# Substitutions in a minibinder against a Mucilaginibacter redoxin

The starting design was a 92-residue minibinder that placed a strand and a helix against its target, a redoxin family protein from Mucilaginibacter. All structures and outcomes described here were predicted by a structural model and remain unverified by experiment.

Target sequence: MLSLKLYTKIALLSLLPLTSLKGQEILHQDIVYLPESGIDFSSLISKFKGRVIYLDIWATWCMPCRKELTLKQDIKAFADFARKNNVVVLYICCDKNGNMWKNFIETNEMYGYHILANQQINNTLHTTFSVQRGSHGKRKLQRAFFLPRHIIIDQSGTVRDSSAQRQGTALVYRQIEEILKN

Starting design: PNYDITTDEDGAMTFVVIVDPDATEDDIYDTIDDFIDDLDDNYGVDPDSPDKTVFFFIQYDGDEYYLYAQVWNKDGNRTKQYTLIIKRRPRQ

Computed backbone of the complex, before any changes:
């Protein structure tokens, strides 16, 4: 009977303070990857009904997106604010595939929920949230999706700002705080 | 339009076009429309085809415009991405 080896493993685990483990799990921020198979935009938003959503739409090939997301002080402060207030930070990445996707997220500590844009999500981005500019509504390019893009969605799933400022701006903090009061 | 075309080792294509420093937003979209026609004419990328979907993403970095044309087949798989970079000629 190898009770010494079992005791040693149990004793090592029992040395961790219970409050430290709970505190770490409760206060620890997570990076959560969502599967994109079979989900559309409305189903994705519905997963978070009851919570304010800050939606950040980006791509690893989008240099202005990366410039915003590498402002680590702003990104960390916004993630802390979101966690304290039960706000969802939801990232939709428009990369063709996920090869560089996770490495960038983890390097920049982009705590929150992450999904690659599938065809159904892209359809909604390009129909509901796309922008026509100038006279291009009469042109070959009818609709285009500009990156970076930020969208604030309230607890009921209603879009409150479809062209919000980047994470960590004073205006975004005020907008979310106001929505949280209702 | 006069493109400088580069192809990377994976076959992805980047098209660079130089426009007048005073080009208007309409001139930029004229350039984009020409590129969409050239993709159709020379690479078989028809944004109105029922067999594919083409998603256009636009990025402006404060200086240059980037257009990304992502081609998806009807099975939901991304097949190709084309990049257009619109640069302004330096002022003299």
């Amino acid at each position: 009977m190898l009770s010494l080896k079992l005791y040693t493993k149990i004793a090592l685990l029992s040395l961790l303070p219970l409050t430290s483990l709970k505190g770490q799990e409760i206060l620890h921020q997570d990076i959560v990857y969502l599967p994109e198979s079979g989900i559309d935009f409305s189903s994705l938003i519905s997963k978070f009904k009851g919570r304010v959503i800050y939606l950040d739409i980006w791509a690893t090939w989008c240099m202005p997106c990366r410039k915003e997301l590498t402002l680590k002080q702003d990104i960390k402060a916004f993630a802390d604010f979101a966690r304290k207030n039960n706000v969802v930070v939801l990232y939709i990445c428009c990369d063709k595939n996920g090869n560089m996707w996770k490495n960038f997220i983890e390097t920049n500590e982009m705590y929150g929920y992450h999904i690659l844009a599938n065809q159904q999500i892209n359809n909604t981005l390009h129909t509901t949230f796309s922008v026509q500019r100038g006279s291009h509504g009469k042109r070959k390019l009818q609709r285009a999706f500009f990156l970076p893009r930020h969208i604030i969605i309230d607890q009921s799933g209603t879009v409150r700002d479809s062209s919000a400022q980047r994470q960590g701006t004073a205006l975004v903090y005020r907008q979310i705080e106001e929505i949280l009061k209702n | 339009p006069n493109y400088d075309i580069t192809t990377d080792e994976d076959g992805a294509m980047t098209f660079v076009v130089i426009v007048d420093p005073d080009a208007t937003e309409d001139d930029i979209y004229d350039t984009i429309d020409d590129f969409i026609d050239d993709l159709d004419d020379n690479y078989g990328v028809d944004p109105d085809s029922p067999d594919k979907t083409v998603f256009f993403f636009i990025q402006y970095d404060g200086d240059e415009y980037y257009l990304y044309a992502q081609v998806w087949n009807k099975d939901g798989n991304r097949t190709k991405q084309y990049t257009l970079i619109i640069k302004r000629r330096p002022r003299q």

The binder's third strand formed backbone hydrogen bonds with target F145 and L147, and its side chains reached a surface that included target W61, P64, C94 and H126. The binder's first helix lay along target loop residues R139, K140 and L141, meeting the basic side chains with aspartates and the leucine with isoleucines. Each design below carried substitutions in the binder and was compared with the baseline, the best design up to that point.

## 1. E25D and F57R

Binder E25, in the first helix, had no steady target contact, whereas F57, in the third strand, sat among target W61, C94, H126, F145 and L147. Together the substitutions were predicted to destabilize the complex severely. The model could not place this design with confidence, so its contacts were unknown. A charge in the largely nonpolar pocket around position 57 was the likeliest cause, although neither change was tested alone.

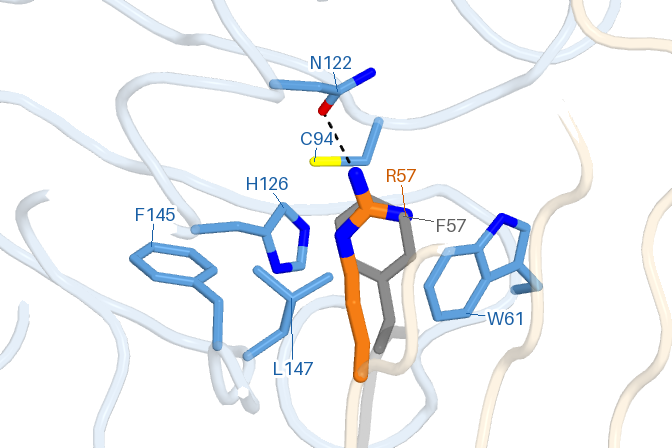
F57R with target W61, C94, H126, F145 and L147, showing the old side chain in gray, the new in orange and target residues in blue. The close-ups each come from a single predicted structure, whose polar contacts are dashed; the text follows the consensus of the predictions, so the two can differ.

## 2. D30E and Q70I

On the binder's first helix, D30 formed a salt bridge with target R139, while Q70, on the fourth strand, hydrogen-bonded to the backbone of target C94. Predicted affinity was lower. E30 only grazed target H136 and K138, I70 scarcely reached target W61, and binder Y29 and D33 lost contact with target R139. Isoleucine cannot replace glutamine's side-chain hydrogen bond, but the rearranged helix contacts may also have contributed.

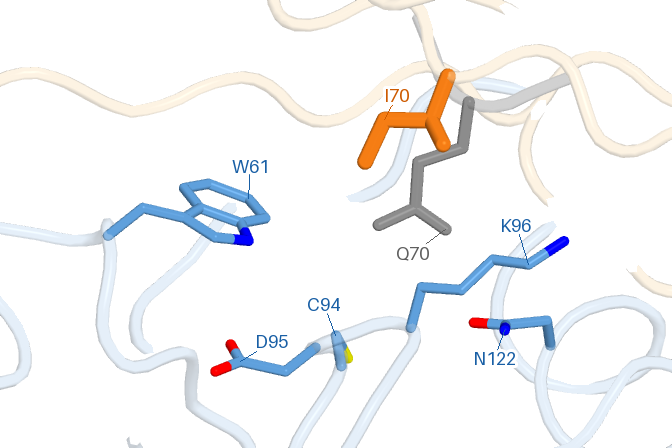
Q70I with target W61, C94, D95, K96 and N122.

## 3. D30E and N73L

The substitution of D30, a partner of target R139, was repeated alongside one at binder loop residue N73, which lightly brushed target Q119. The modelled interaction was about as strong as before, and the baseline stood. E30 kept only marginal contact with target R139, and L73 had no steady partner. The salt bridge at position 30 thus seemed dispensable, pointing tentatively to Q70I as the liability in design 2.

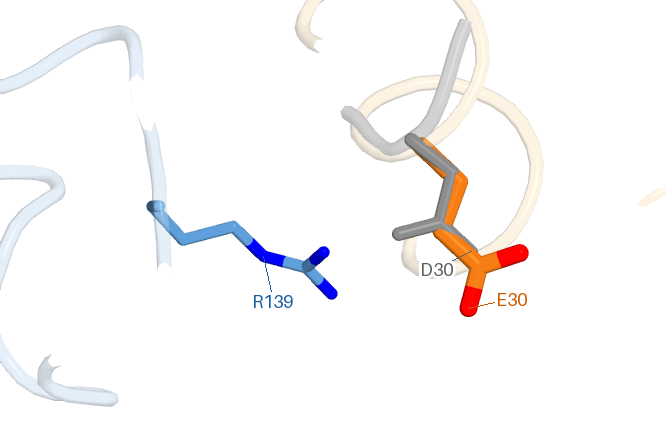
D30E beside target R139.

## 4. F55I

F55, in the binder's third strand, rested against target helix residues Q119, N122, N123 and H126. With isoleucine there, the design was predicted to bind far more weakly. I55 reached only N122 and H126 of that group, suggesting that a short, branched side chain could not cover the helix as the flat ring had.

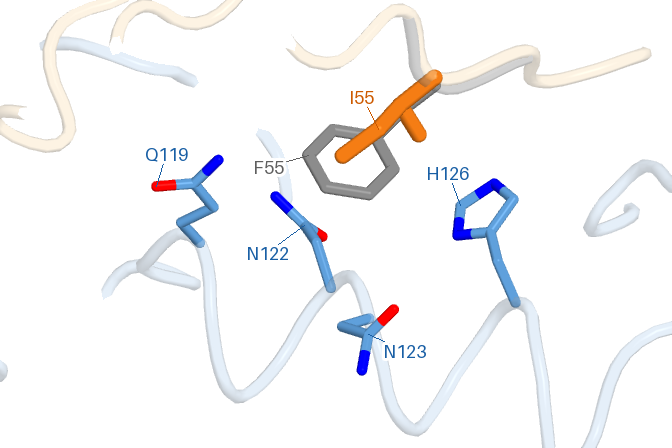
F55I against target Q119, N122, N123 and H126.

## 5. F55Q

Glutamine replaced the same ring, which spanned the target helix from Q119 to H126. By the model, this design was much less likely to bind. Q55 hydrogen-bonded to target N122 and touched H126, but missed Q119 and N123. The polar bond apparently did not compensate for the lost aromatic surface.

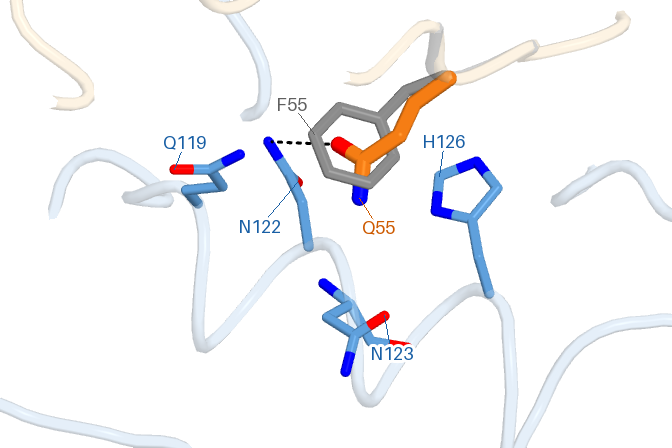
F55Q against target Q119, N122, N123 and H126.

## 6. F55L

Leucine next took the place of F55 against the target helix. The modelled interaction weakened, though less than with isoleucine or glutamine. L55 likewise contacted only target N122 and H126, so the contacts did not explain the milder penalty. Every replacement tried gave up target Q119 and N123, consistent with a need for the ring's breadth.

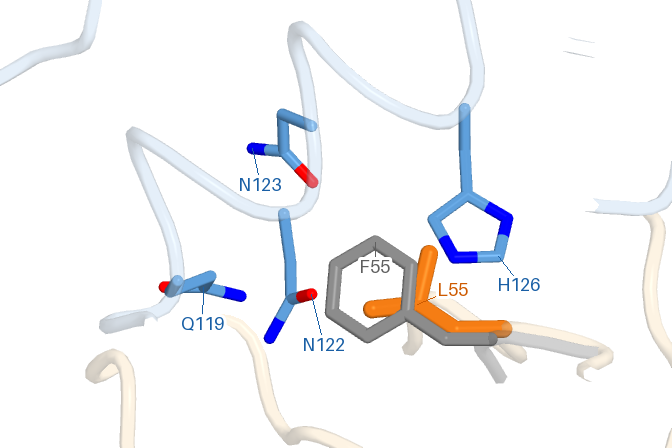
F55L against target Q119, N122, N123 and H126.

## 7. T53H and F56H

In the binder's third strand, T53 hydrogen-bonded to target Q119, while F56 leaned on target L141 and bonded through its backbone to target H126 and F145. The pair of histidines was predicted to destabilize the complex. These hydrogen bonds all persisted, but H56 contacted target A144 instead of L141, and binder I36 also lost that leucine. Added polarity beside a nonpolar patch may have been costly, although the effect of T53H could not be separated.

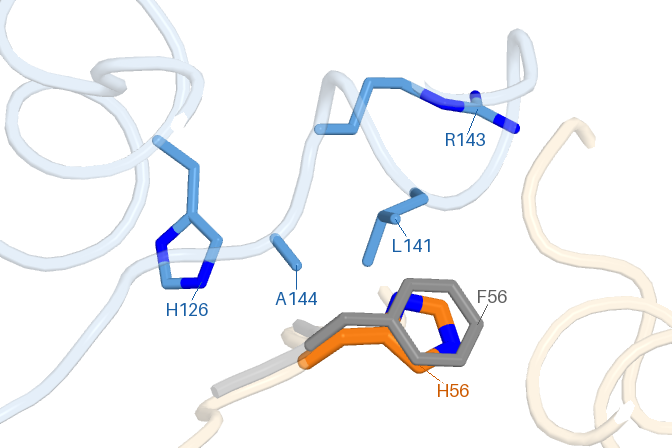
F56H near target H126, L141, R143 and A144.

## 8. F56Y

Binder F56, with its ring against target L141, was changed alone to tyrosine. Predicted affinity was essentially unchanged, and the substitution was not retained. Y56 preserved the backbone bonds to target H126 and F145 but lost the L141 contact, which therefore seemed unnecessary at this position.

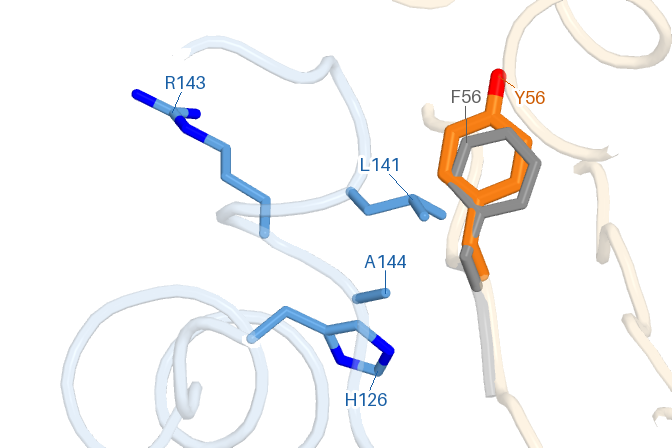
F56Y near target H126, L141, R143 and A144.

## 9. Q59Y

Farther along the third strand, binder Q59 lay against target C62 and P64. The tyrosine design was predicted to bind more tightly and became the baseline. Y59 kept those partners, added contact with target W61 and hydrogen-bonded to its backbone. A broad ring with a polar tip probably suited this site, outweighing contacts lost elsewhere, including those of binder I36 and F56 with target L141.

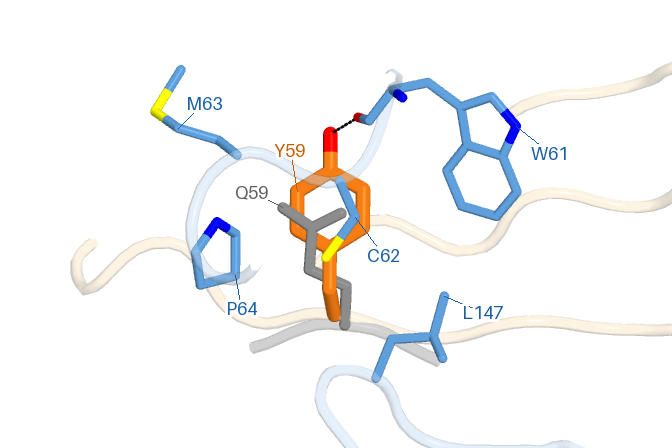
Q59Y with target W61, C62, M63, P64 and L147.

## 10. F56Y and F57H

In the new baseline, binder F56 touched target A144, and F57 filled the pocket lined by target W61, C94, H126, F145 and L147. Replacing both lowered the predicted affinity. The new residues kept those contacts and H57 added a hydrogen bond to target N122, although binder Q70 lost its bond to target C94. Because F56Y had been neutral earlier, F57H was the probable cause. As with arginine, burying a polar group here may have been unfavorable.

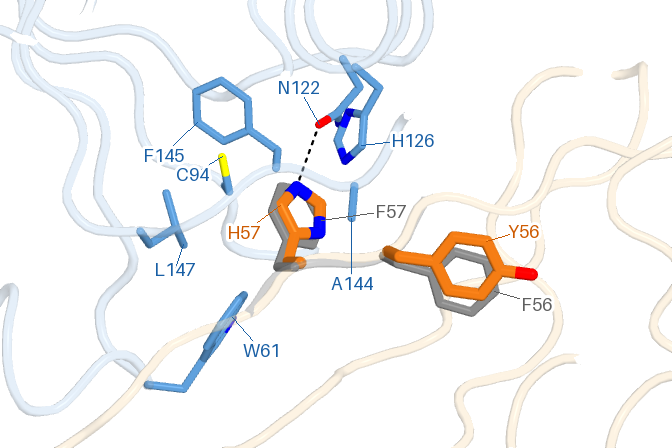
F57H and F56Y with target W61, C94, N122, H126, A144, F145 and L147.

## 11. I32L and D61N

Binder I32, in the first helix, contacted target L141, and D61, in the third strand, contacted target M63. The model rated this design about as likely to bind as the baseline, which was kept. L32 and N61 held the same partners, suggesting that these sites tolerated side chains of similar size.

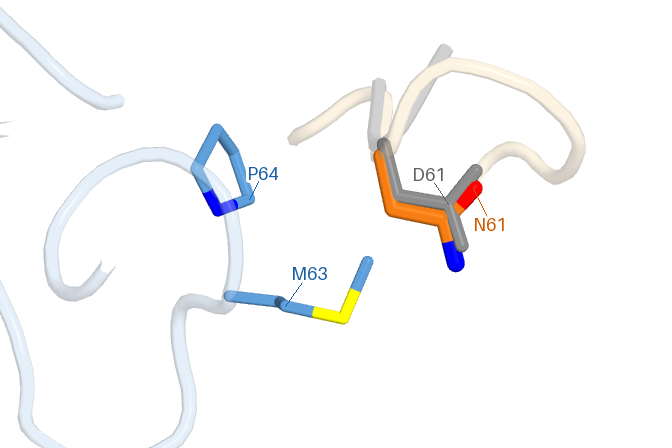
D61N beside target M63 and P64.

## 12. I58V

Binder I58 paired its backbone with target F145 and L147 and set its side chain against target A144 and F146. Shortening it to valine made no appreciable difference to predicted affinity, so isoleucine stayed. V58 lost target A144 but retained the F146 contact and the strand pairing, which apparently sufficed.

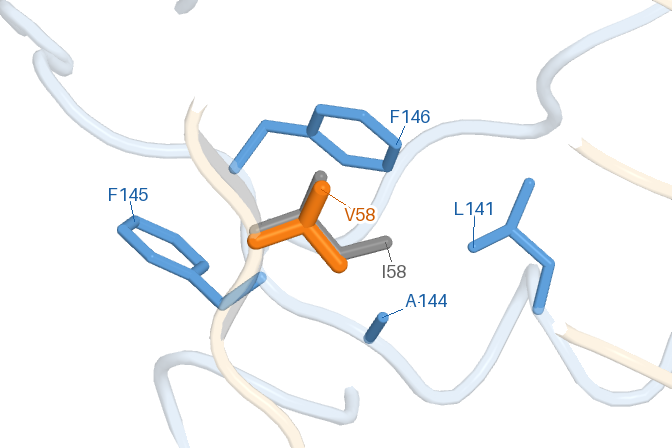
I58V with target L141, A144, F145 and F146.

## 13. A12D and R78F

A12, in the binder's second strand, had no consistent partner, while binder loop residue R78 lay against target K96. The combination was predicted to stabilize the complex and was carried forward. F78 stayed against the lysine, which now formed salt bridges with binder D12 and D10, and binder D61 paired with target K67. Removing a positive charge and adding a negative one near target K96 plausibly helped, but neither substitution could be credited individually.

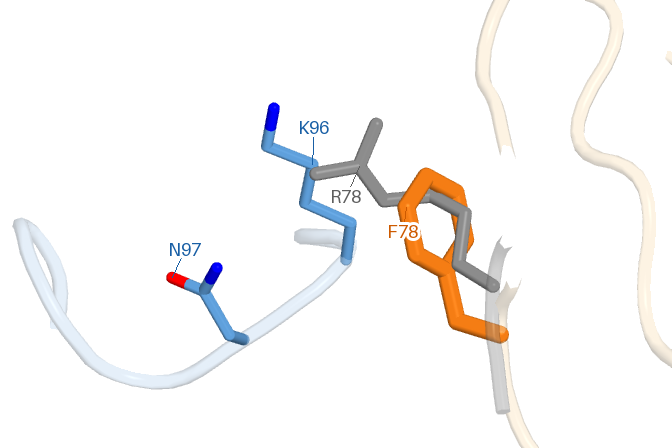
R78F beside target K96 and N97.

## 14. Q81H

Q81, in the binder's fifth strand, made only glancing contact with target W61 and K96. With histidine, the modelled interaction was neither clearly stronger nor weaker, and the baseline remained. H81 had no steady target contact. The salt bridges from binder D10 and D12 to target K96 disappeared without evident cost, cautioning against attributing the previous gain to those bridges alone.

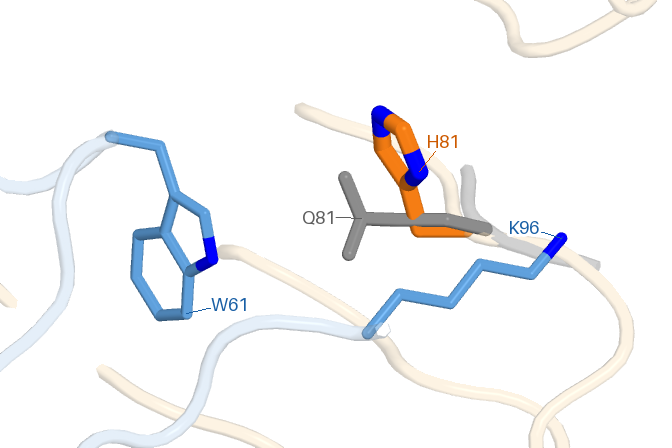
Q81H near target W61 and K96.

## 15. Y60Q and Y68V

Binder Y60, in the third strand, just reached target P64, and Y68, in the fourth, rested on target W61. Predicted affinity was higher, and both substitutions were kept. Q60 and V68 had the same partners as their predecessors, while binder Y59 exchanged target M63 for L147 and binder D33 regained a hydrogen bond to the backbone of target L141. Smaller side chains may have let the interface settle, but the contacts established neither the cause nor which substitution mattered.

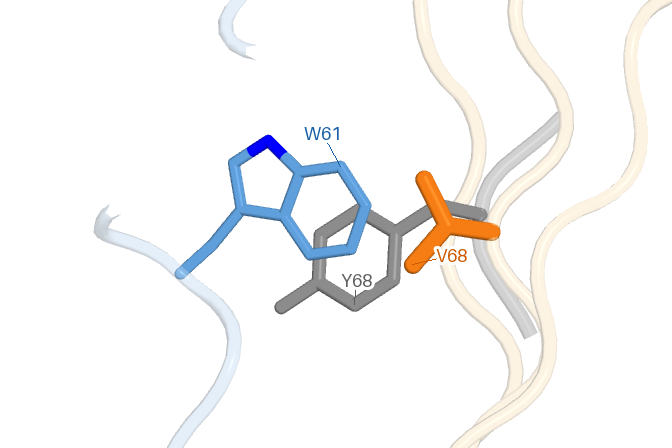
Y68V against target W61.

## The final design and what the predictions favor

Design 15 was the best overall. It carried A12D, Q59Y, Y60Q, Y68V and R78F, and was predicted to bind far more tightly than the start.

Final design: PNYDITTDEDGDMTFVVIVDPDATEDDIYDTIDDFIDDLDDNYGVDPDSPDKTVFFFIYQDGDEYYLVAQVWNKDGNFTKQYTLIIKRRPRQ

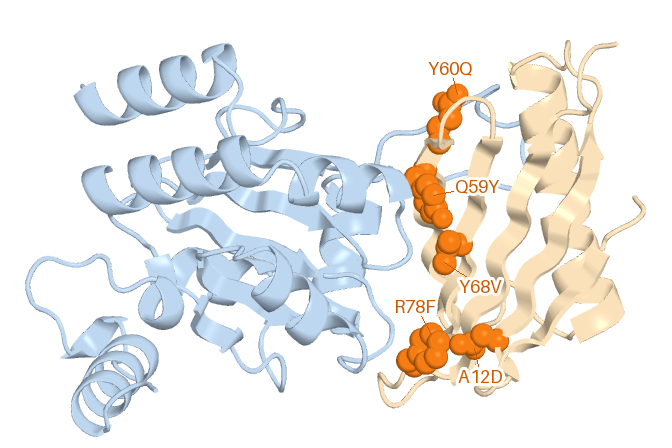
The final complex, with the target in pale blue, the binder in pale orange and side chains that differ from the start as orange spheres.

The predictions favor a binder strand that pairs with the backbone of target F145 and L147 through positions 56 and 58, where tyrosine and valine, respectively, were tolerated. On that strand they favor phenylalanine at 55 to span the target helix, phenylalanine at 57 to fill the nonpolar pocket, and tyrosine at 59 to reach target W61. In the accompanying binder helix, D33 and D37 met target R139 and K140, and aliphatic residues at 32 and 36 covered target L141, although of these only position 32 was varied.

Around this core, the model preferred two paired changes: aspartate at 12 with phenylalanine at 78 near target K96, and glutamine at 60 with valine at 68. The predictions argue against aliphatic or amide replacements at 55 and, less directly, against charged or polar residues at 57, histidines together at 53 and 56, and loss of the hydrogen-bonding side chain at 70.